Q: What is the target, and where is the site?

A: It is a phasin domain-containing protein from Alcaligenaceae. The site is mostly helical, pairing the start of the chain with a later stretch, and mixes hydrophobic and charged side chains. Every structure and outcome here is a model's prediction, not a laboratory measurement.

Q: Here is the target sequence: MDLIAKQLQRAALATIDRSSSEIRRGVSALESVASVAYHEKWGDNVCWVTDRLKGQARDGVESLELAGAVPNQTQQANAKLSELMDACSVVKDSAVIGSPATQVTLVAKNLAPVKTACLELSDGLASFAHQMRATAADKDRAAHRATPSERPKFEPGTRGL

The starting design is this 63-residue minibinder: MSEAEKLLELQESISDVNEEERRDKVEKFFSPFGPKGEHFADLFLKASDSLRKKVLQQALKDQ

What does K36E do in the binder's third helix?

A: The model cannot place the starting design reliably on the target, so Lys36 has no clear partners. Predicted binding is about the same. The placement stays uncertain after the charge reversal, and the starting design remains the parent, meaning the best design so far.

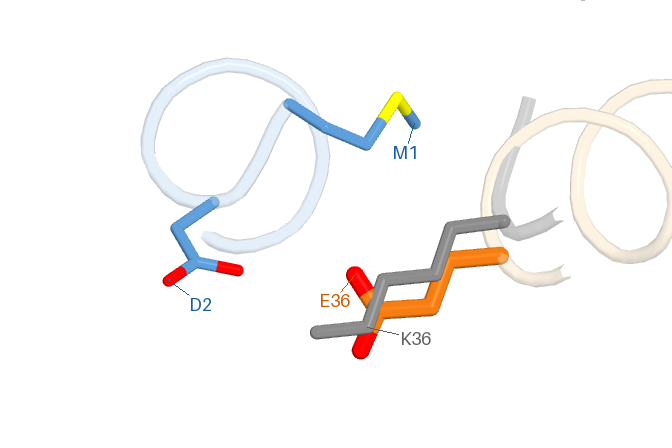
K36E beside target Met1 and Asp2, with the old side chain gray, the new one orange and target residues blue. The close-ups each come from a single predicted structure, whose polar contacts are dashed; the text goes by what most predictions agree on, which may be fewer bonds.

Q: What about F33L/K46P, in the second and third helices?

A: Neither Phe33 nor Lys46 has contacts that can be trusted. The pair comes out behind in the prediction and finds no settled position either. Proline may disturb the third helix, but the two replacements cannot be judged separately.

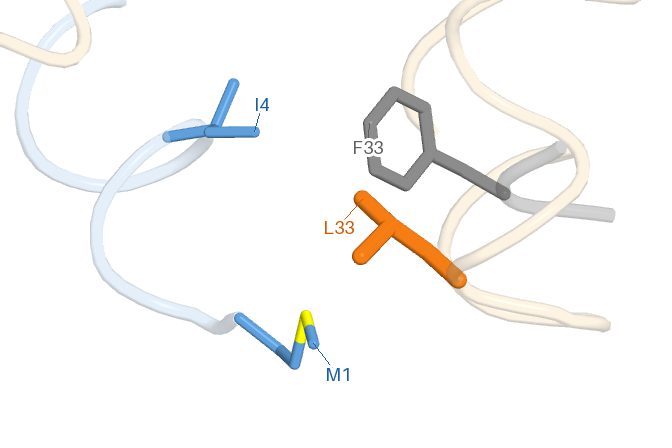
F33L with target Met1 and Ile4.

Q: And L51F, in the fourth helix?

A: Leu51's partners are likewise unknown. Phenylalanine is predicted to diminish binding. The ring may be too bulky here, though there is no dependable interface to confirm that.

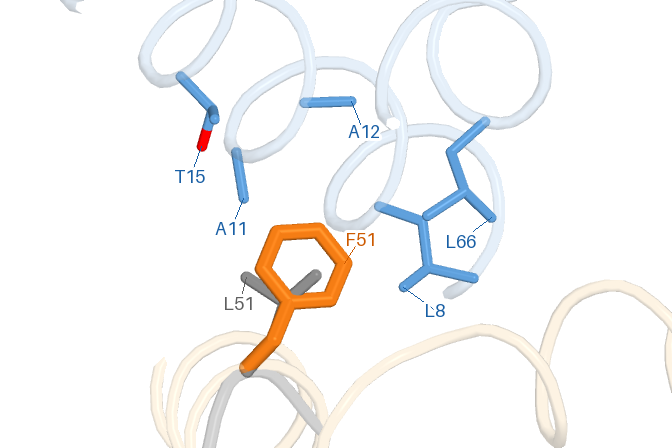
An overlay of L51F among target Leu8, Ala11, Ala12, Thr15 and Leu66.

Q: How does L51T/V55I fare in that same helix?

A: Neither Leu51 nor Val55 has defined contacts. Together the replacements are predicted to improve binding, and this becomes the parent. The binder now has a clear placement: Thr51 lies against target Glu62 and hydrogen-bonds to it, while Ile55 nestles among target Ala11, Ala12, Ser63 and Leu66. A small hydroxyl-bearing residue plausibly suits the acidic patch, and isoleucine may fill more space between the target's helices, but neither earns the credit alone.

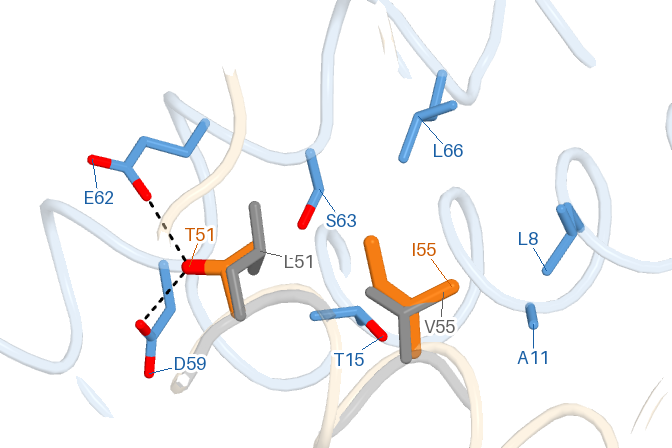
L51T/V55I with target Leu8, Ala11, Thr15, Asp59, Glu62, Ser63 and Leu66.

Q: What happens with A59S, a turn further along?

A: Ala59 grazes target Gln7 and Ala11. The serine variant is less likely to bind, by the model, and its position becomes uncertain. Serine is more polar and favors helices less than alanine, and either property could matter.

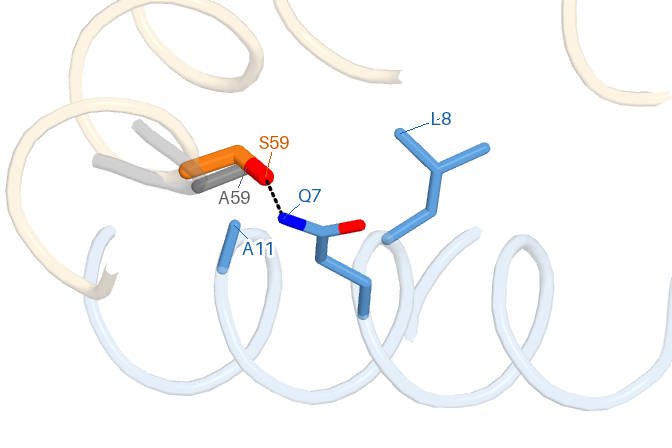
A59S near target Gln7, Leu8 and Ala11.

Q: And G37Y, in the third helix?

A: Gly37 makes only faint contact with target Met1. Tyrosine is predicted to impair binding, and no reliable arrangement emerges. There may be too little room for a large ring where glycine sits.

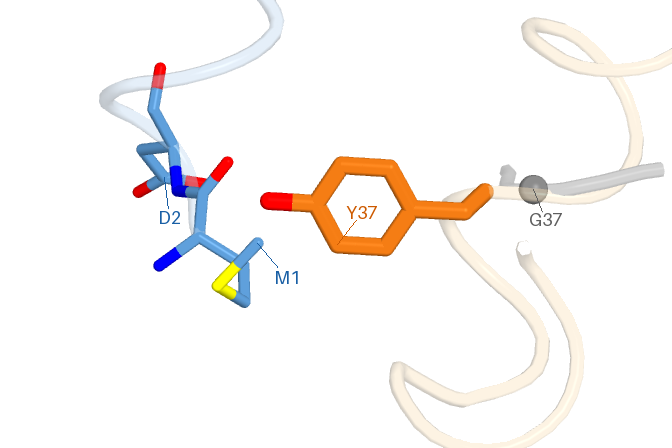
G37Y beside target Met1 and Asp2.

Q: What does the round with F40Y/T51E show?

A: Phe40, in the third helix, rests against target Met1, Ala5, Leu8 and Leu66, and Thr51 hydrogen-bonds to target Glu62. This variant comes out far behind in the prediction, with no trustworthy interface. Tyrosine may bury a hydroxyl in a hydrophobic patch, and glutamate may repel target Glu62. Either or both could be responsible.

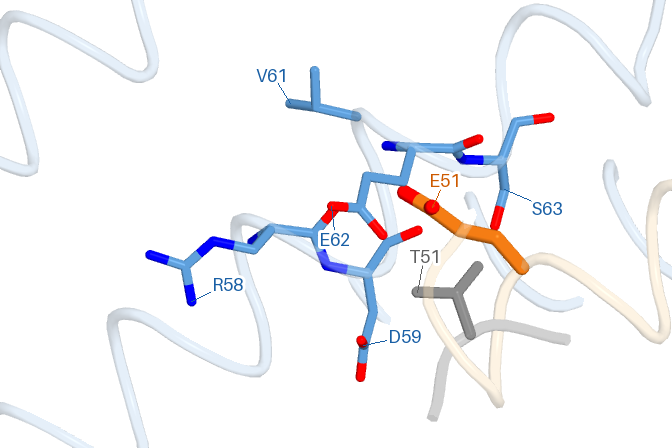
An overlay of T51E with target Arg58, Asp59, Val61, Glu62 and Ser63.

Q: How about E3K, in the first helix?

A: Glu3 leans on target Ile4. The prediction is essentially unchanged, so the parent stays. Lys3 reaches target Leu3 as well as Ile4, but neither that contact nor the sign of the charge seems to count for much.

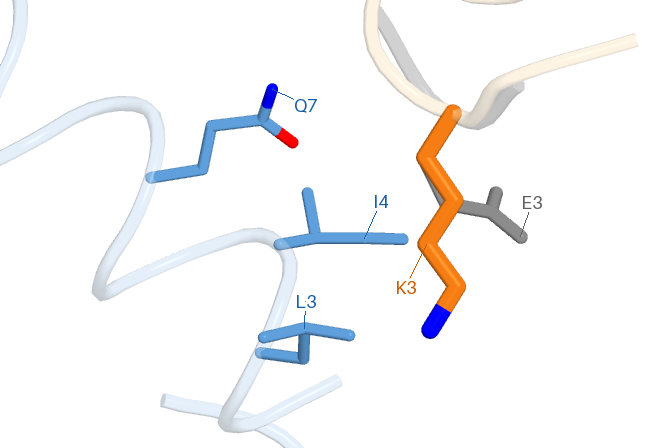
E3K with target Leu3, Ile4 and Gln7.

Q: What follows from L43N, in the third helix?

A: Leu43 only brushes target Glu65 and Leu66. Asparagine is predicted to diminish binding sharply, and the model can no longer place the binder with confidence. Such light contacts don't explain so large a loss. Leucine may instead support the binder's own helix and hydrophobic packing.

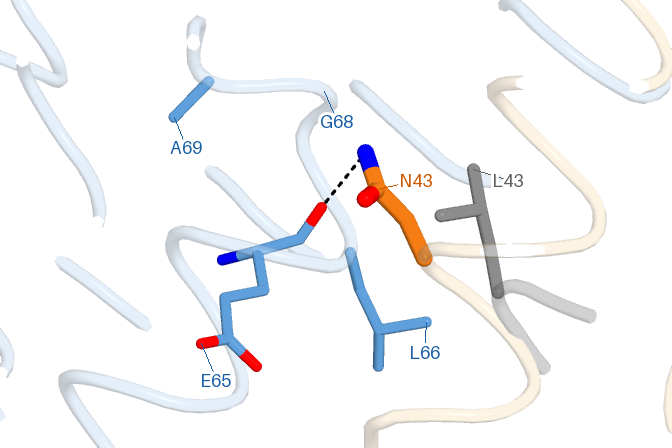
L43N near target Glu65, Leu66, Gly68 and Ala69.

Q: And T51K?

A: Thr51 touches target Glu62 and shares a hydrogen bond with it. With lysine the design is far less likely to bind, by the model, and loses its defined position. A positive charge might seem suited to an acidic patch, but this position appears to need a compact side chain. That would also fit the rounds involving phenylalanine and glutamate here.

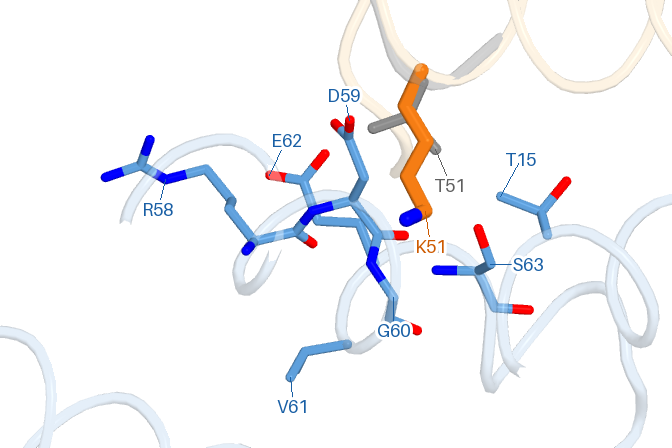
An overlay of T51K with target residues including Thr15, Arg58, Asp59, Glu62 and Ser63.

Q: What does E3N do?

A: The parent's Glu3 lies against target Ile4. Asparagine is predicted to boost binding greatly and joins L51T/V55I in the new parent. Asn3 touches that same isoleucine, so the contacts don't account for the gain. A short, neutral, polar side chain may suit this spot better than a long one of either charge.

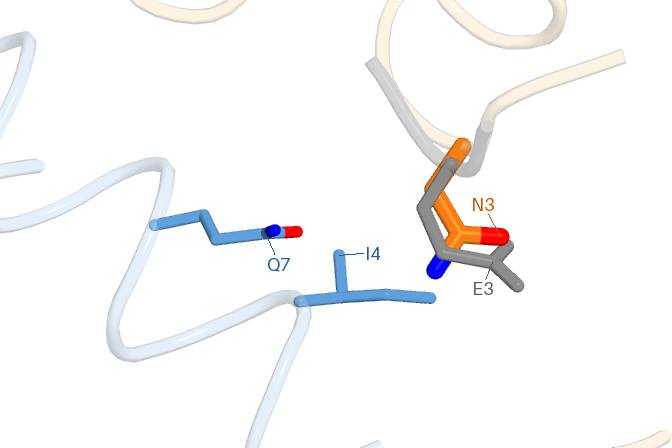
E3N beside target Ile4 and Gln7.

Q: And N3L at the same position?

A: Asn3 sits against target Ile4. Leucine comes out behind in the prediction, so asparagine stays. The new side chain still meets target Ile4 and is similar in size, which suggests that asparagine's polar amide contributes something.

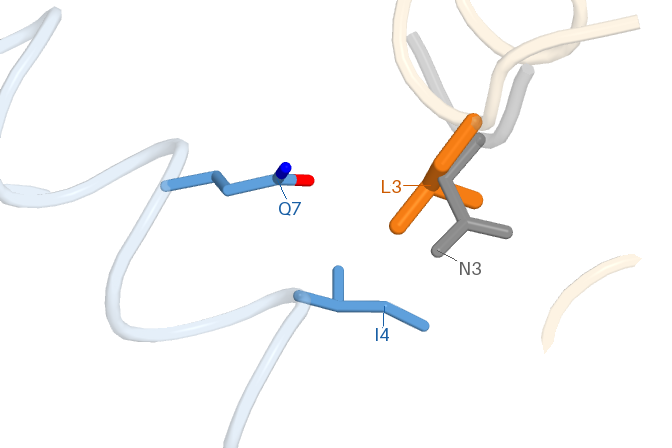
N3L beside target Ile4 and Gln7.

Q: How does F33M fare in the second helix?

A: Phe33 contacts target Met1 and Ile4. The variant comes out level with the parent in the prediction and is not kept. Met33 retains only target Met1, and other binder residues adjust. Leu7 shifts from target Leu8 to Ile4, which binder Phe29 also reaches. Binder Pro32 picks up target Met1 as Phe30 and Phe40 release it. These gains and losses may roughly cancel.

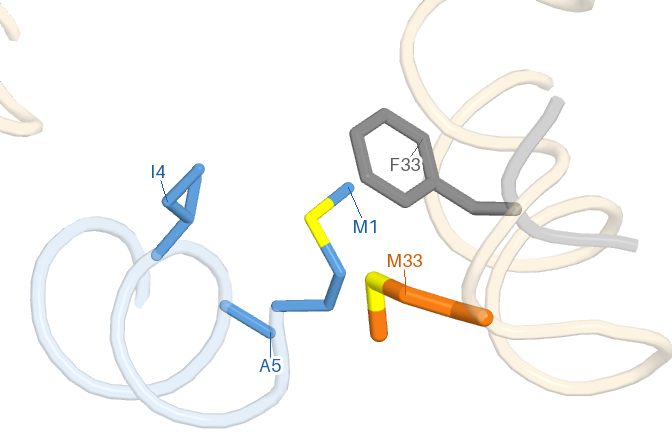
F33M with target Met1, Ile4 and Ala5.

Q: What about Q58N, in the fourth helix?

A: Gln58 lies along target Ala11 and Ala14 and hydrogen-bonds to target Arg18. The replacement is predicted to impair binding severely, leaving no dependable placement. Asparagine keeps the amide but is one carbon shorter, so it may be unable to span the alanines and reach the arginine.

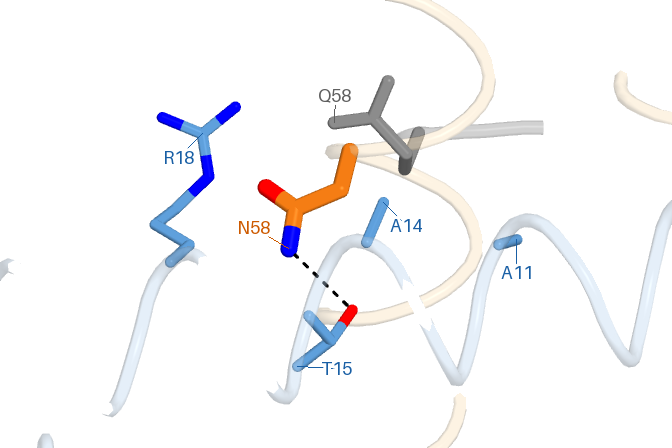
Q58N with target Ala11, Ala14, Thr15 and Arg18.

Q: And A47P, in the loop between the third and fourth helices?

A: Ala47 lightly touches target Glu62 and Leu66. The proline variant is far more likely to bind, by the model, and becomes the parent. Pro47 makes the same faint contacts. Elsewhere, binder Phe44 and Leu56 now meet target Leu8, while binder Thr51 loses contact with target Ser63. Proline may stiffen the loop and hold the flanking helices at an angle that improves their packing.

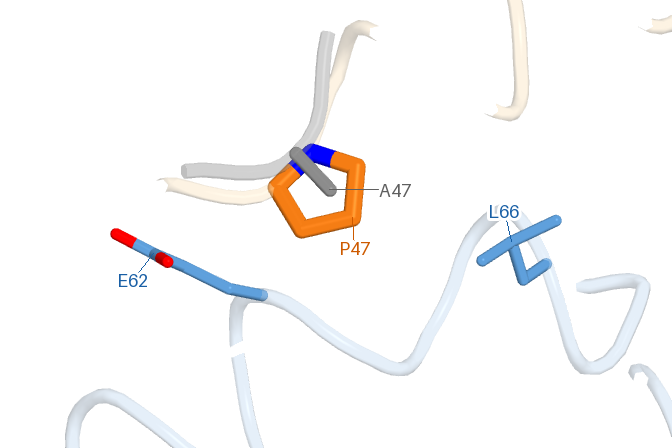
A47P near target Glu62 and Leu66.

Q: What happens next door, with K46N?

A: Lys46 rests on target Glu65 and forms a salt bridge with it. Asparagine comes out far behind in the prediction, and the interface becomes uncertain. A short, uncharged side chain cannot make that salt bridge, which probably contributes to the loss.

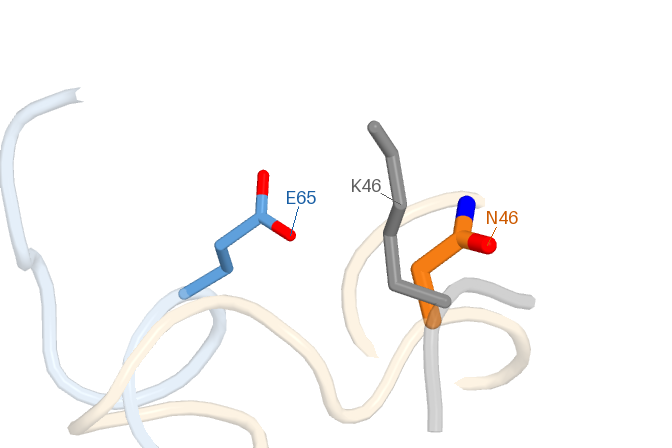
An overlay of K46N with target Glu65.

Q: What does K36E do on the present parent?

A: Here Lys36 forms a salt bridge with target Asp2. Predicted binding hardly changes, and the parent keeps its lysine. Glu36 gives up the bridge and leans on target Met1 instead. The new contact may compensate, or the bridge may be worth little.

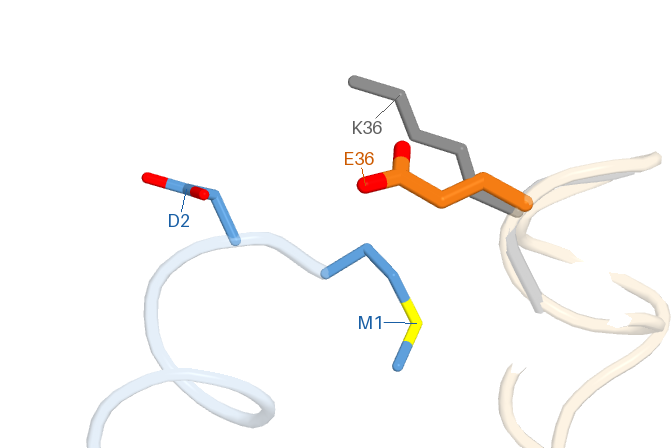
K36E with target Met1 and Asp2.

Q: Which design is the best overall?

A: The one carrying E3N/A47P/L51T/V55I. It comes out far ahead of the starting design in the prediction, with a confidently modelled interface.

Its sequence is: MSNAEKLLELQESISDVNEEERRDKVEKFFSPFGPKGEHFADLFLKPSDSTRKKILQQALKDQ

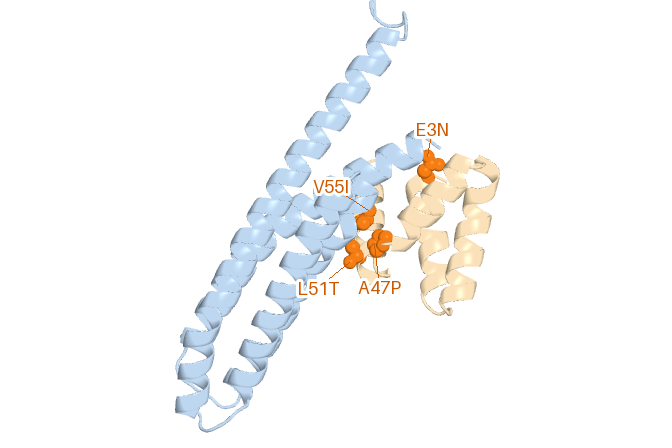
The whole final complex, with the target pale blue, the binder pale orange and side chains that differ from the start as orange spheres.

Q: So what does this target want from a binder?

A: The predictions favor a hydrophobic center with well-fitted polar contacts around it. Binder Phe40 covers target Met1, Ala5, Leu8 and Leu66. Binder Leu7, Phe44 and Leu56 also gather on target Leu8, and binder Phe30 and Phe33 on target Met1. Binder Ile55 fits among target Ala11, Ala12, Thr15 and Ser63.

Along the acidic stretch, they favor a compact hydrogen-bonding residue at binder position 51, where threonine engages target Asp59 and Glu62 in the final design. Binder Ser48 also hydrogen-bonds to target Glu62, and binder Lys46 and Lys54 pair with target Glu65 and Asp59, respectively. Elsewhere on the binder, they favor glutamine's reach from position 58 to target Arg18, proline in the loop at 47, and asparagine at 3, which in the final design touches target Ile4 and hydrogen-bonds to target Gln7.

They disfavor long or bulky side chains at binder position 51, tyrosine at 37, serine at 59, leucine in place of Asn3, and especially asparagine at 43, 46 or 58. Methionine at 33 and glutamate at 36 are tolerated, with no predicted gain.